The binder covers a surface of antibiotic biosynthesis monooxygenase from Microbulbifer made up of helical stretches and their neighbouring loops, with a mix of nonpolar, polar and charged side chains.

Target sequence: MIYVLIEREIALDLESTYEEAARRLLTNAYQTTGFVDGHTYTEMGNPLRRFTMSRWKSILHWQHWYDSEERRDQMAQLAPMLAHEEKITILEDASTVASGQPRPASVVTG

The starting design is a minibinder of 76 residues: SRKMSVAETAALASELMSQFTAANGIDFKKAEFTPEFFQQFLGFVKERGVELDPEREELFRKIAKNFMRKERRAQQ

Predicted structure:
Amino acid sequence: MIYVLIEREIALDLESTYEEAARRLLTNAYQTTGFVDGHTYTEMGNPLRRFTMSRWKSILHWQHWYDSEERRDQMAQLAPMLAHEEKITILEDASTVASGQPRPASVVTG
Amino acid sequence: SRKMSVAETAALASELMSQFTAANGIDFKKAEFTPEFFQQFLGFVKERGVELDPEREELFRKIAKNFMRKERRAQQ
């Protein structure tokens, strides 16, 4: 089980457009192999900043999705509404690191 | 044939802006997003056979403005 934190900032005047597009993408994500669930948050007092926390069965499931044409097409629809490139942080339970097992380098570049 | 979604419209606007600015050698540090600049962009869009109703044209304007702002920031 891994967690993926995605941080986004919506461009000025594009919030409602983003909401419509992002809702469709979340619906599609539930059909992706290895996706468990996801939740979207805003920074209190800063509604243009969006955070999505998702759970995936493994890093390999996330990598497959990340490299998919489906994701590329979805991001081509979302990216124009962002103020800048999204930030992706891949997380694991801290107790997993404590086991001393090395993890592959992050498969998400950038 | 079918009417494009808001998301598809945004993706198309961004792609056409990328092509337009490349074709015209836009210097993002100096270029300003003016009504005249946007009209030139719309001319480019029309040349590619894309027809826009007023709602989609307004979305094109918002996306193009954000595109220019992002490119200027990237040049900083």

The binder's first helix lies against target Thr17, Glu20, Gln77 and Pro80. Its third helix meets target Ala11, Asp13 and Leu14, along with the stretch from Ala79 to Ala83. Each step makes one mutation in the best design so far and is compared with that design. All the structures are computed predictions, and the outcomes come from evaluating their interfaces, with nothing measured.

What happens when binder asparagine 66, in the third helix, changes to histidine?

Prediction: The mutation is strongly disfavored by the calculation. Asn66 rests against target Ala11 and hydrogen bonds to the backbone of target Pro80 and Leu82. With histidine, the binder cannot be placed reliably. The larger ring probably cannot reproduce the geometry of the small amide.

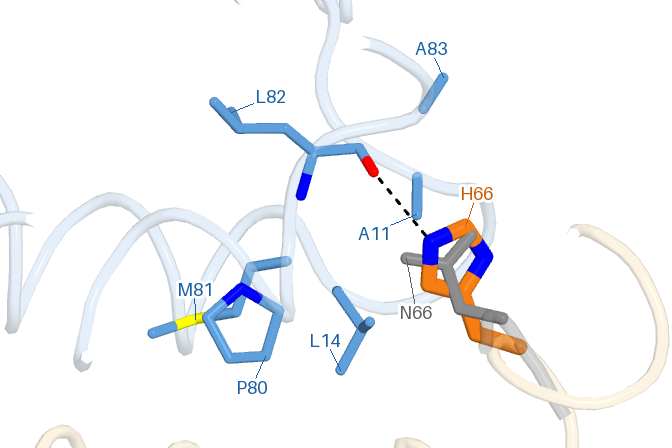
Binder asparagine 66 (gray) to histidine (orange), with target residues in blue, including Ala11, Pro80 and Leu82. Here and below, any dashes link polar atoms that lie close in one sampled model; the description keeps to bonds found in a majority of the models.

How does changing binder isoleucine 63 to methionine, also in the third helix, affect the design?

Prediction: Modelled binding is much weaker. Methionine keeps isoleucine's contacts with target Leu14 and Pro80 and also reaches Met81. Touching more of the target is evidently not enough, and this nonpolar patch may prefer a compact, branched side chain to a flexible one.

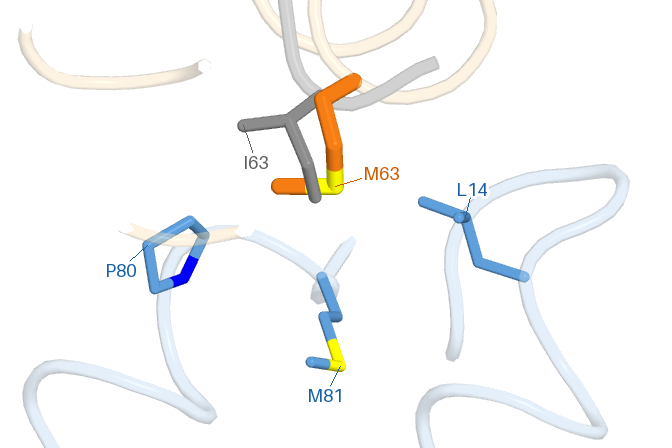
Binder isoleucine 63 to methionine, with target Leu14, Pro80 and Met81.

What about binder glutamate 8 to serine, in the first helix?

Prediction: Expected binding is about the same, and Glu8 stays. Either side chain only grazes target Gln77, so glutamate's length and negative charge seem to add little here.

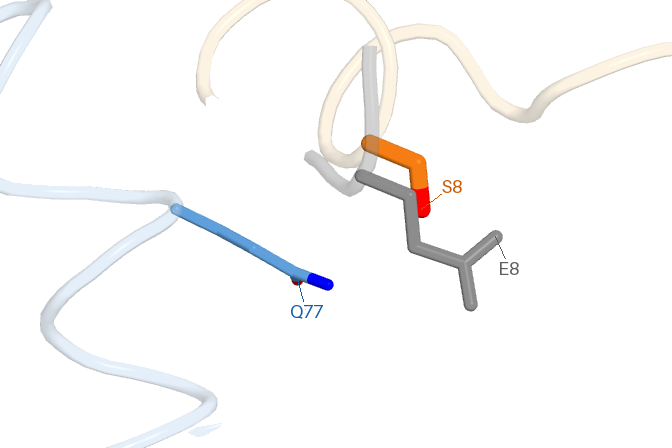
Binder glutamate 8 to serine, beside target Gln77.

What follows from changing binder lysine 70 to serine, in the third helix?

Prediction: This is expected to hurt. Lys70 hydrogen bonds to the backbone of target Ala79 and Leu82 and lies against Ala83. Serine replaces all this with a hydrogen bond to the Ala83 backbone, and is probably too short to reach lysine's other partners.

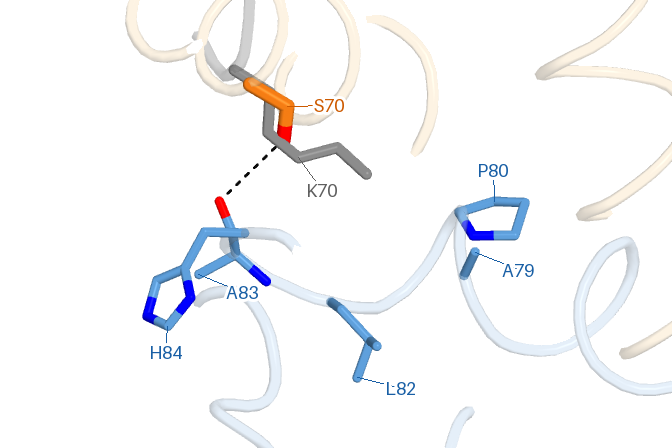
Binder lysine 70 to serine, near target Ala79, Leu82 and Ala83.

How does binder serine 5 to threonine fare, in the loop before the first helix?

Prediction: The variant is predicted to bind better, and Thr5 is carried forward. Serine has no consistent contact with the target, whereas threonine brushes target Arg24 and Gln77. Binder Ala10 also gains a contact with target Met81. Threonine keeps the hydroxyl and adds a methyl group, which may help seat the start of the helix.

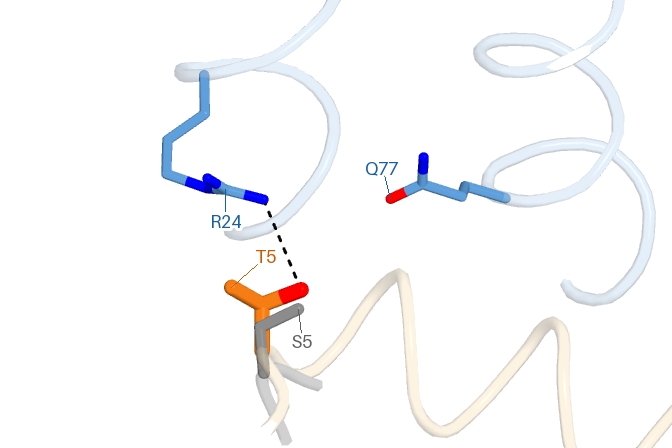
Binder serine 5 to threonine, with target Arg24 and Gln77.

What if binder glutamate 8 changes to isoleucine?

Prediction: The calculation strongly disfavors it. Glu8 has only a glancing contact with target Gln77, yet isoleucine leaves the binder without a dependable position on the target. So slight a contact does not explain so large an effect.

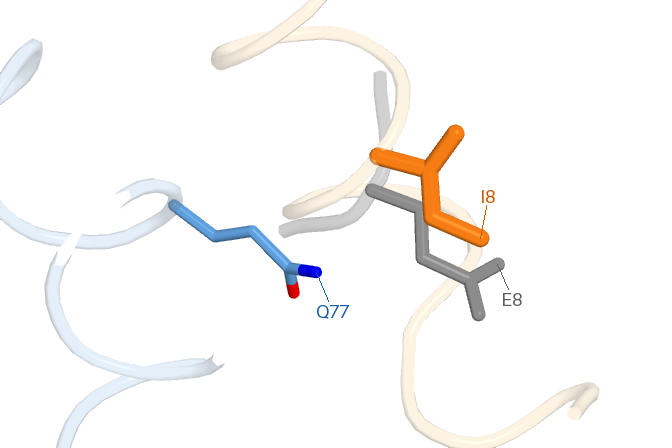
Binder glutamate 8 to isoleucine, beside target Gln77.

What does binder serine 14 to asparagine do in the first helix?

Prediction: Computed binding is weaker. Both residues sit against target Pro80, but with asparagine, binder Ala10 loses its contact with target Met81. The larger side chain may hold the helix a little away from the surface.

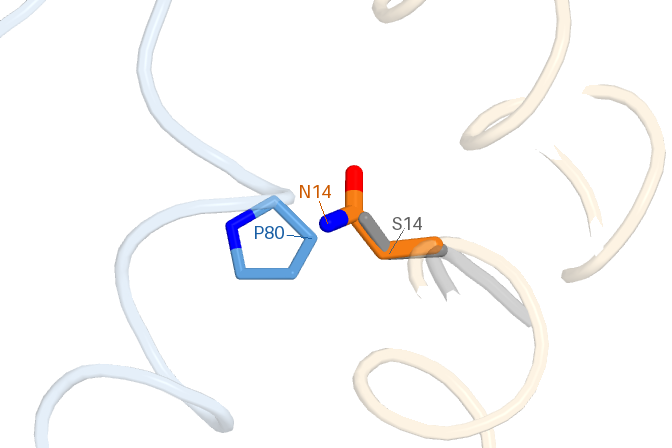
Binder serine 14 to asparagine, next to target Pro80.

How does the design respond to binder lysine 62 to tyrosine, in the third helix?

Prediction: It is predicted to bind far worse. Lys62 lies against target Leu14, while the tyrosine variant has no trustworthy bound arrangement. A rigid aromatic ring may not fit where lysine's slender chain can bend along the target loop.

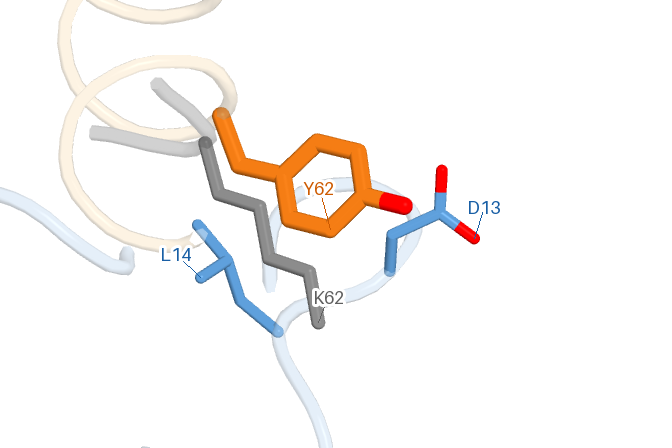
Binder lysine 62 to tyrosine, with target Asp13 and Leu14.

What is the effect of binder leucine 59 to asparagine, a turn earlier in that helix?

Prediction: The mutation is disfavored by the calculation. Leu59 fits against target Thr17, which asparagine only skims. The polar amide probably gives up a useful nonpolar contact, perhaps with the threonine's methyl group.

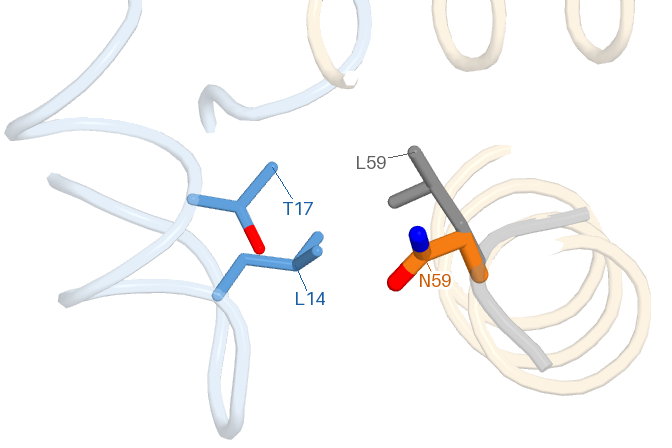
Binder leucine 59 to asparagine, with target Leu14 and Thr17.

What happens with binder lysine 70 to phenylalanine?

Prediction: Modelled binding is weaker. The ring spreads over target Ala83, His84 and Glu85, but cannot make lysine's hydrogen bonds to the backbone of Ala79 and Leu82. Binder Ala10 also parts from target Met81. The new surface contact apparently fails to repay these losses.

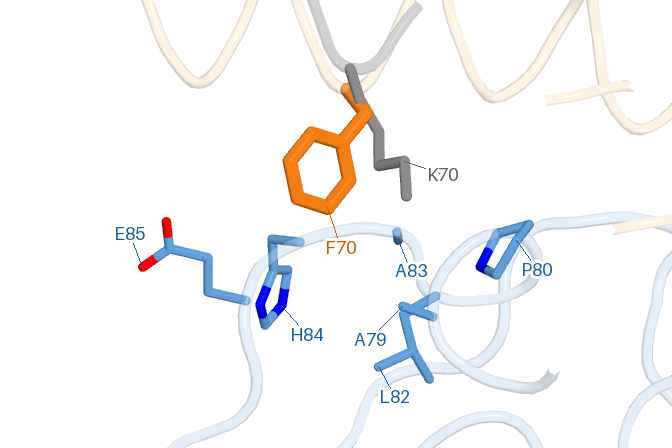
Binder lysine 70 to phenylalanine, near target Ala79, Leu82, Ala83, His84 and Glu85.

How does binder isoleucine 63 to tryptophan compare with the best design so far?

Prediction: It is expected to hurt greatly. Tryptophan still touches target Leu14 but exchanges Pro80 for Met81. In the binder's first helix, Ser14 loses target Pro80 and Ala10 picks it up. This suggests that the bulky ring shifts how the whole binder sits.

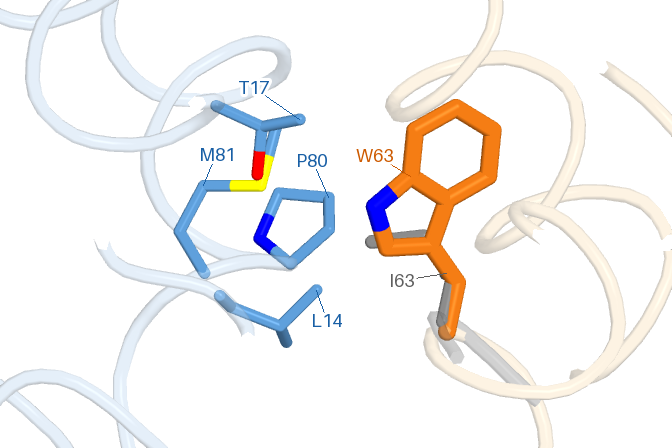
Binder isoleucine 63 to tryptophan, among target Leu14, Thr17, Pro80 and Met81.

What comes of binder alanine 10 to leucine, in the first helix?

Prediction: The variant is predicted to bind worse. Alanine touches target Met81, and leucine extends to Thr17 and Gln77 as well. However, binder Val6 loses target Thr17 and Glu20, and binder Ala11 moves from target Gln77 to Ala76. Leucine seems to win its contacts by displacing its neighbours.

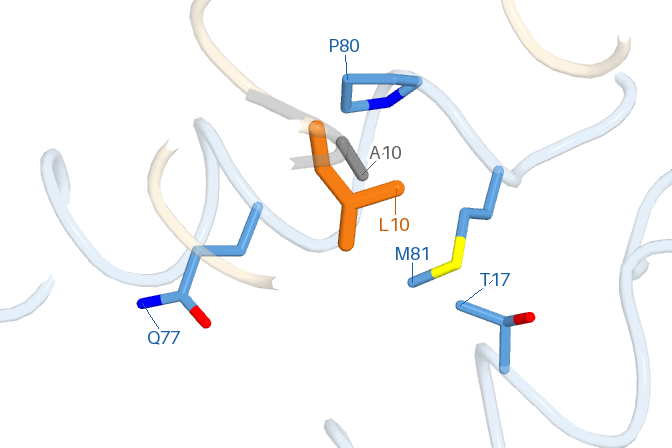
Binder alanine 10 to leucine, among target Thr17, Gln77, Pro80 and Met81.

And what of binder alanine 10 to arginine?

Prediction: Computed binding is much weaker. Where alanine tucks against target Met81, arginine yields no reliable complex. Together with the leucine result, this suggests a tight space, and placing a charge against methionine would probably add to the cost.

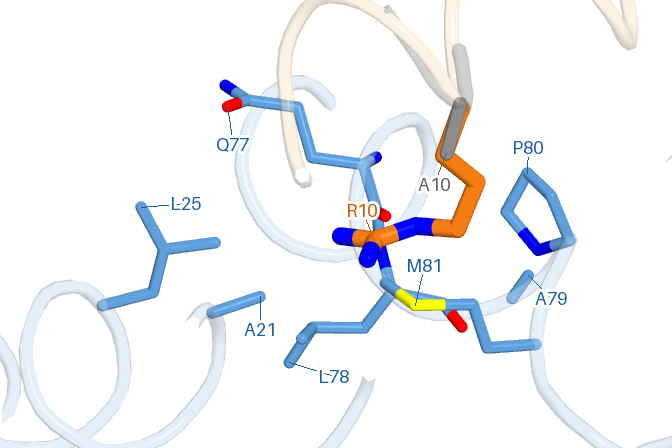
Binder alanine 10 to arginine, overlaid on the earlier design's pose, near target Ala21, Leu25, Gln77 and Met81.

What does changing binder glutamate 8 to asparagine do?

Prediction: The calculation disfavors it. Asparagine keeps the faint contact with target Gln77, but binder Val6 loses target Glu20. Since serine is tolerated here while asparagine and isoleucine are not, position 8 may act indirectly, through the shape of the helix's first turn. Its own contacts do not settle the matter.

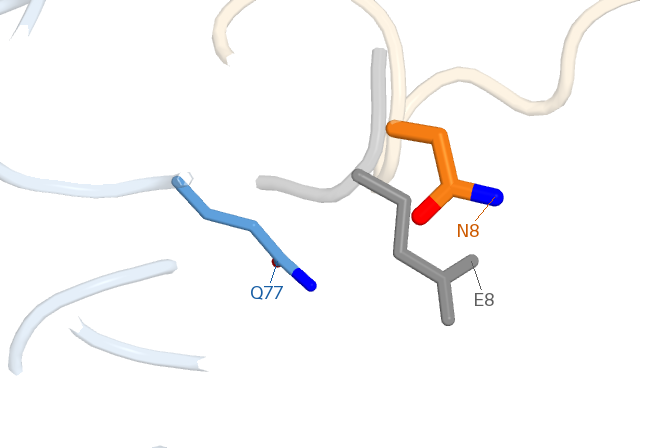
Binder glutamate 8 to asparagine, beside target Gln77.

How does binder asparagine 66 to phenylalanine fare?

Prediction: The design is predicted to bind far worse, and its placement on the target becomes uncertain. Phenylalanine's side chain cannot replace the hydrogen bonds from Asn66 to the backbone of target Pro80 and Leu82, and it may also crowd target Ala11.

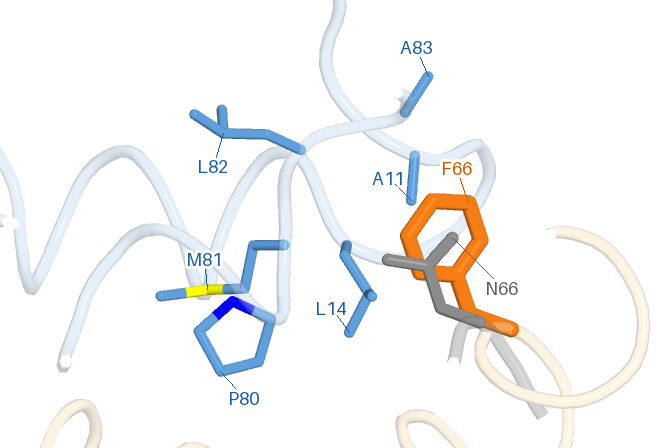
Binder asparagine 66 to phenylalanine, near target Ala11, Pro80 and Leu82.

What if binder lysine 70 changes to alanine?

Prediction: Expected binding is much weaker. The hydrogen bonds to target Ala79 and Leu82 disappear, leaving a faint touch on Ala83, and binder Ala10 loses target Met81. Serine and phenylalanine may cost less because each offers something in return, a hydrogen bond or a broader contact.

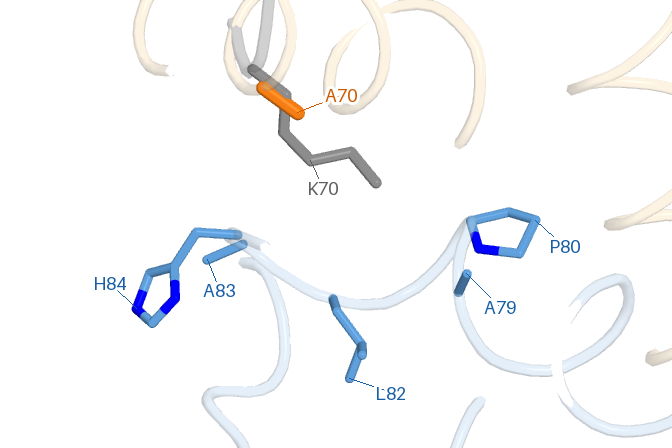
Binder lysine 70 to alanine, near target Ala79, Leu82 and Ala83.

What is the result of binder asparagine 66 to methionine?

Prediction: It is strongly disfavored by the calculation. Asparagine's hold on the backbone of target Pro80 and Leu82 gives way to a complex too uncertain to interpret. A flexible chain fails here as the rings do, which points to a need for the short, hydrogen-bonding amide itself.

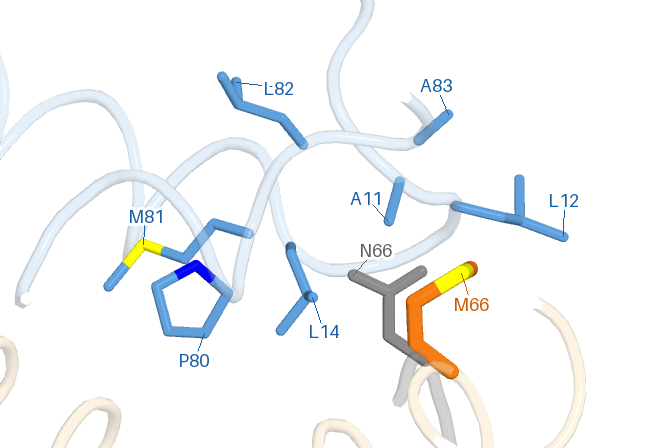
Binder asparagine 66 to methionine, near target Ala11, Pro80 and Leu82.

What happens when binder alanine 7, in the first helix, changes to glycine?

Prediction: Modelled binding is much stronger, and Gly7 is carried forward alongside Thr5. Alanine presses against target Ala21 and Gln77, whereas glycine only lightly meets these and Met81. Next door, the backbone of binder Glu8 gains a hydrogen bond to target Gln77. Glycine usually costs a helix some stability, but removing the methyl group here probably makes room for Gln77 to reach the binder's backbone.

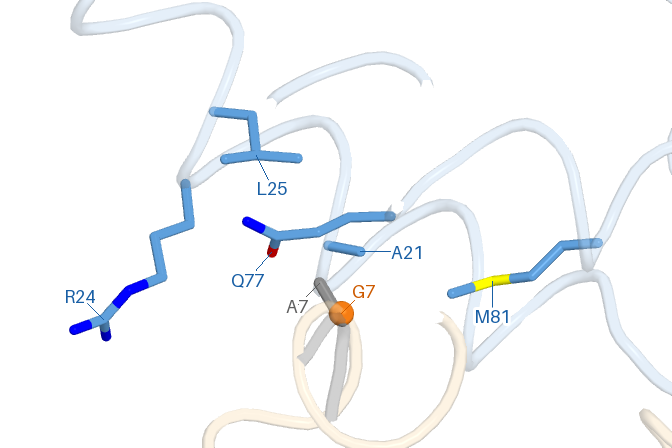
Binder alanine 7 to glycine, near target Ala21, Gln77 and Met81.

How does the design respond to binder isoleucine 63 to glutamine?

Prediction: This is expected to hurt greatly. Glutamine touches target Leu14 and Pro80 just as isoleucine does, so the partners alone do not explain the result. A polar amide probably suits them poorly and, like methionine and tryptophan, glutamine lacks isoleucine's compact shape.

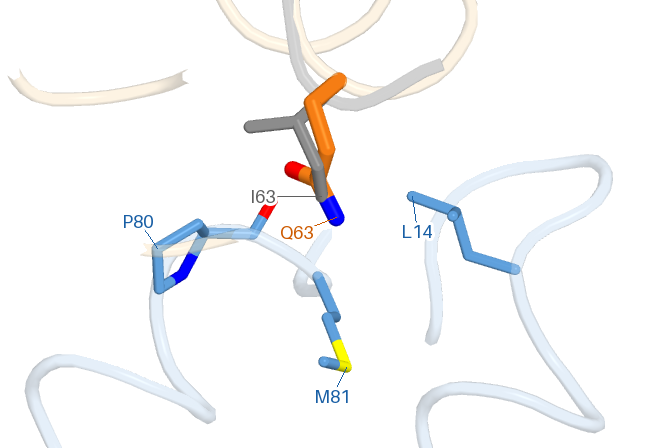
Binder isoleucine 63 to glutamine, with target Leu14, Pro80 and Met81.

The best design overall carries serine 5 to threonine and alanine 7 to glycine. It is predicted to bind far better than the starting design, and its interface is modelled with confidence.

Its sequence: SRKMTVGETAALASELMSQFTAANGIDFKKAEFTPEFFQQFLGFVKERGVELDPEREELFRKIAKNFMRKERRAQQ

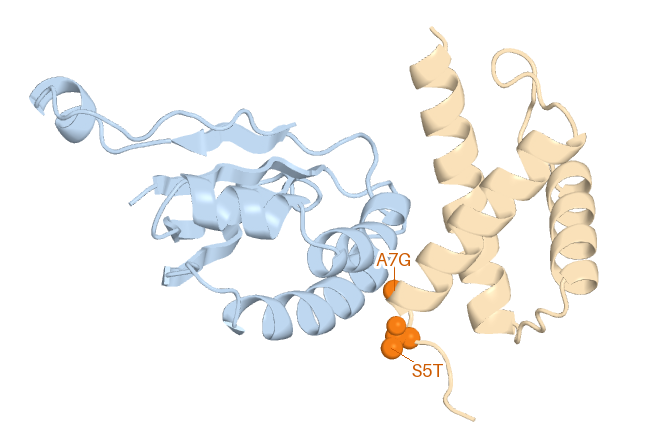
The whole final complex, with the target pale blue, the binder pale orange and the changed binder positions, Thr5 and Gly7, as orange spheres.

Against this target, the predictions favor a first helix with small side chains on its binding face. Binder Gly7 appears to leave room for the hydrogen bond between the Glu8 backbone and target Gln77, while binder Ala10 fits against target Met81 and binder Ser14 against target Pro80. Just before the helix, threonine is preferred to serine at binder position 5, where it ends up against target Arg24. Binder Val6 covers target Thr17, Glu20 and Ala21, and binder Ala11 meets target Ala76 and Gln77, though neither position is varied.

On the third helix, the predictions favor branched nonpolar side chains at binder Leu59, against target Thr17, and at binder Ile63, against target Leu14 and Pro80. They also favor hydrogen-bond donors that reach the target's backbone. A short amide at binder position 66 serves target Pro80 and Leu82, and a long lysine at binder position 70 serves target Ala79 and Leu82. In the final design, binder Lys62 likewise bonds to the backbone of target Asp13.

The predictions argue against larger side chains at binder positions 7, 10 and 14, polar amides at 59 and 63, methionine or tryptophan at 63, tyrosine at 62, and giving up Asn66 or Lys70. Even position 8, whose side chain hardly meets the target, is predicted to suffer from isoleucine or asparagine. Throughout, the calculation favors a close fit and well-placed hydrogen bonds over side chains that simply touch more of the target.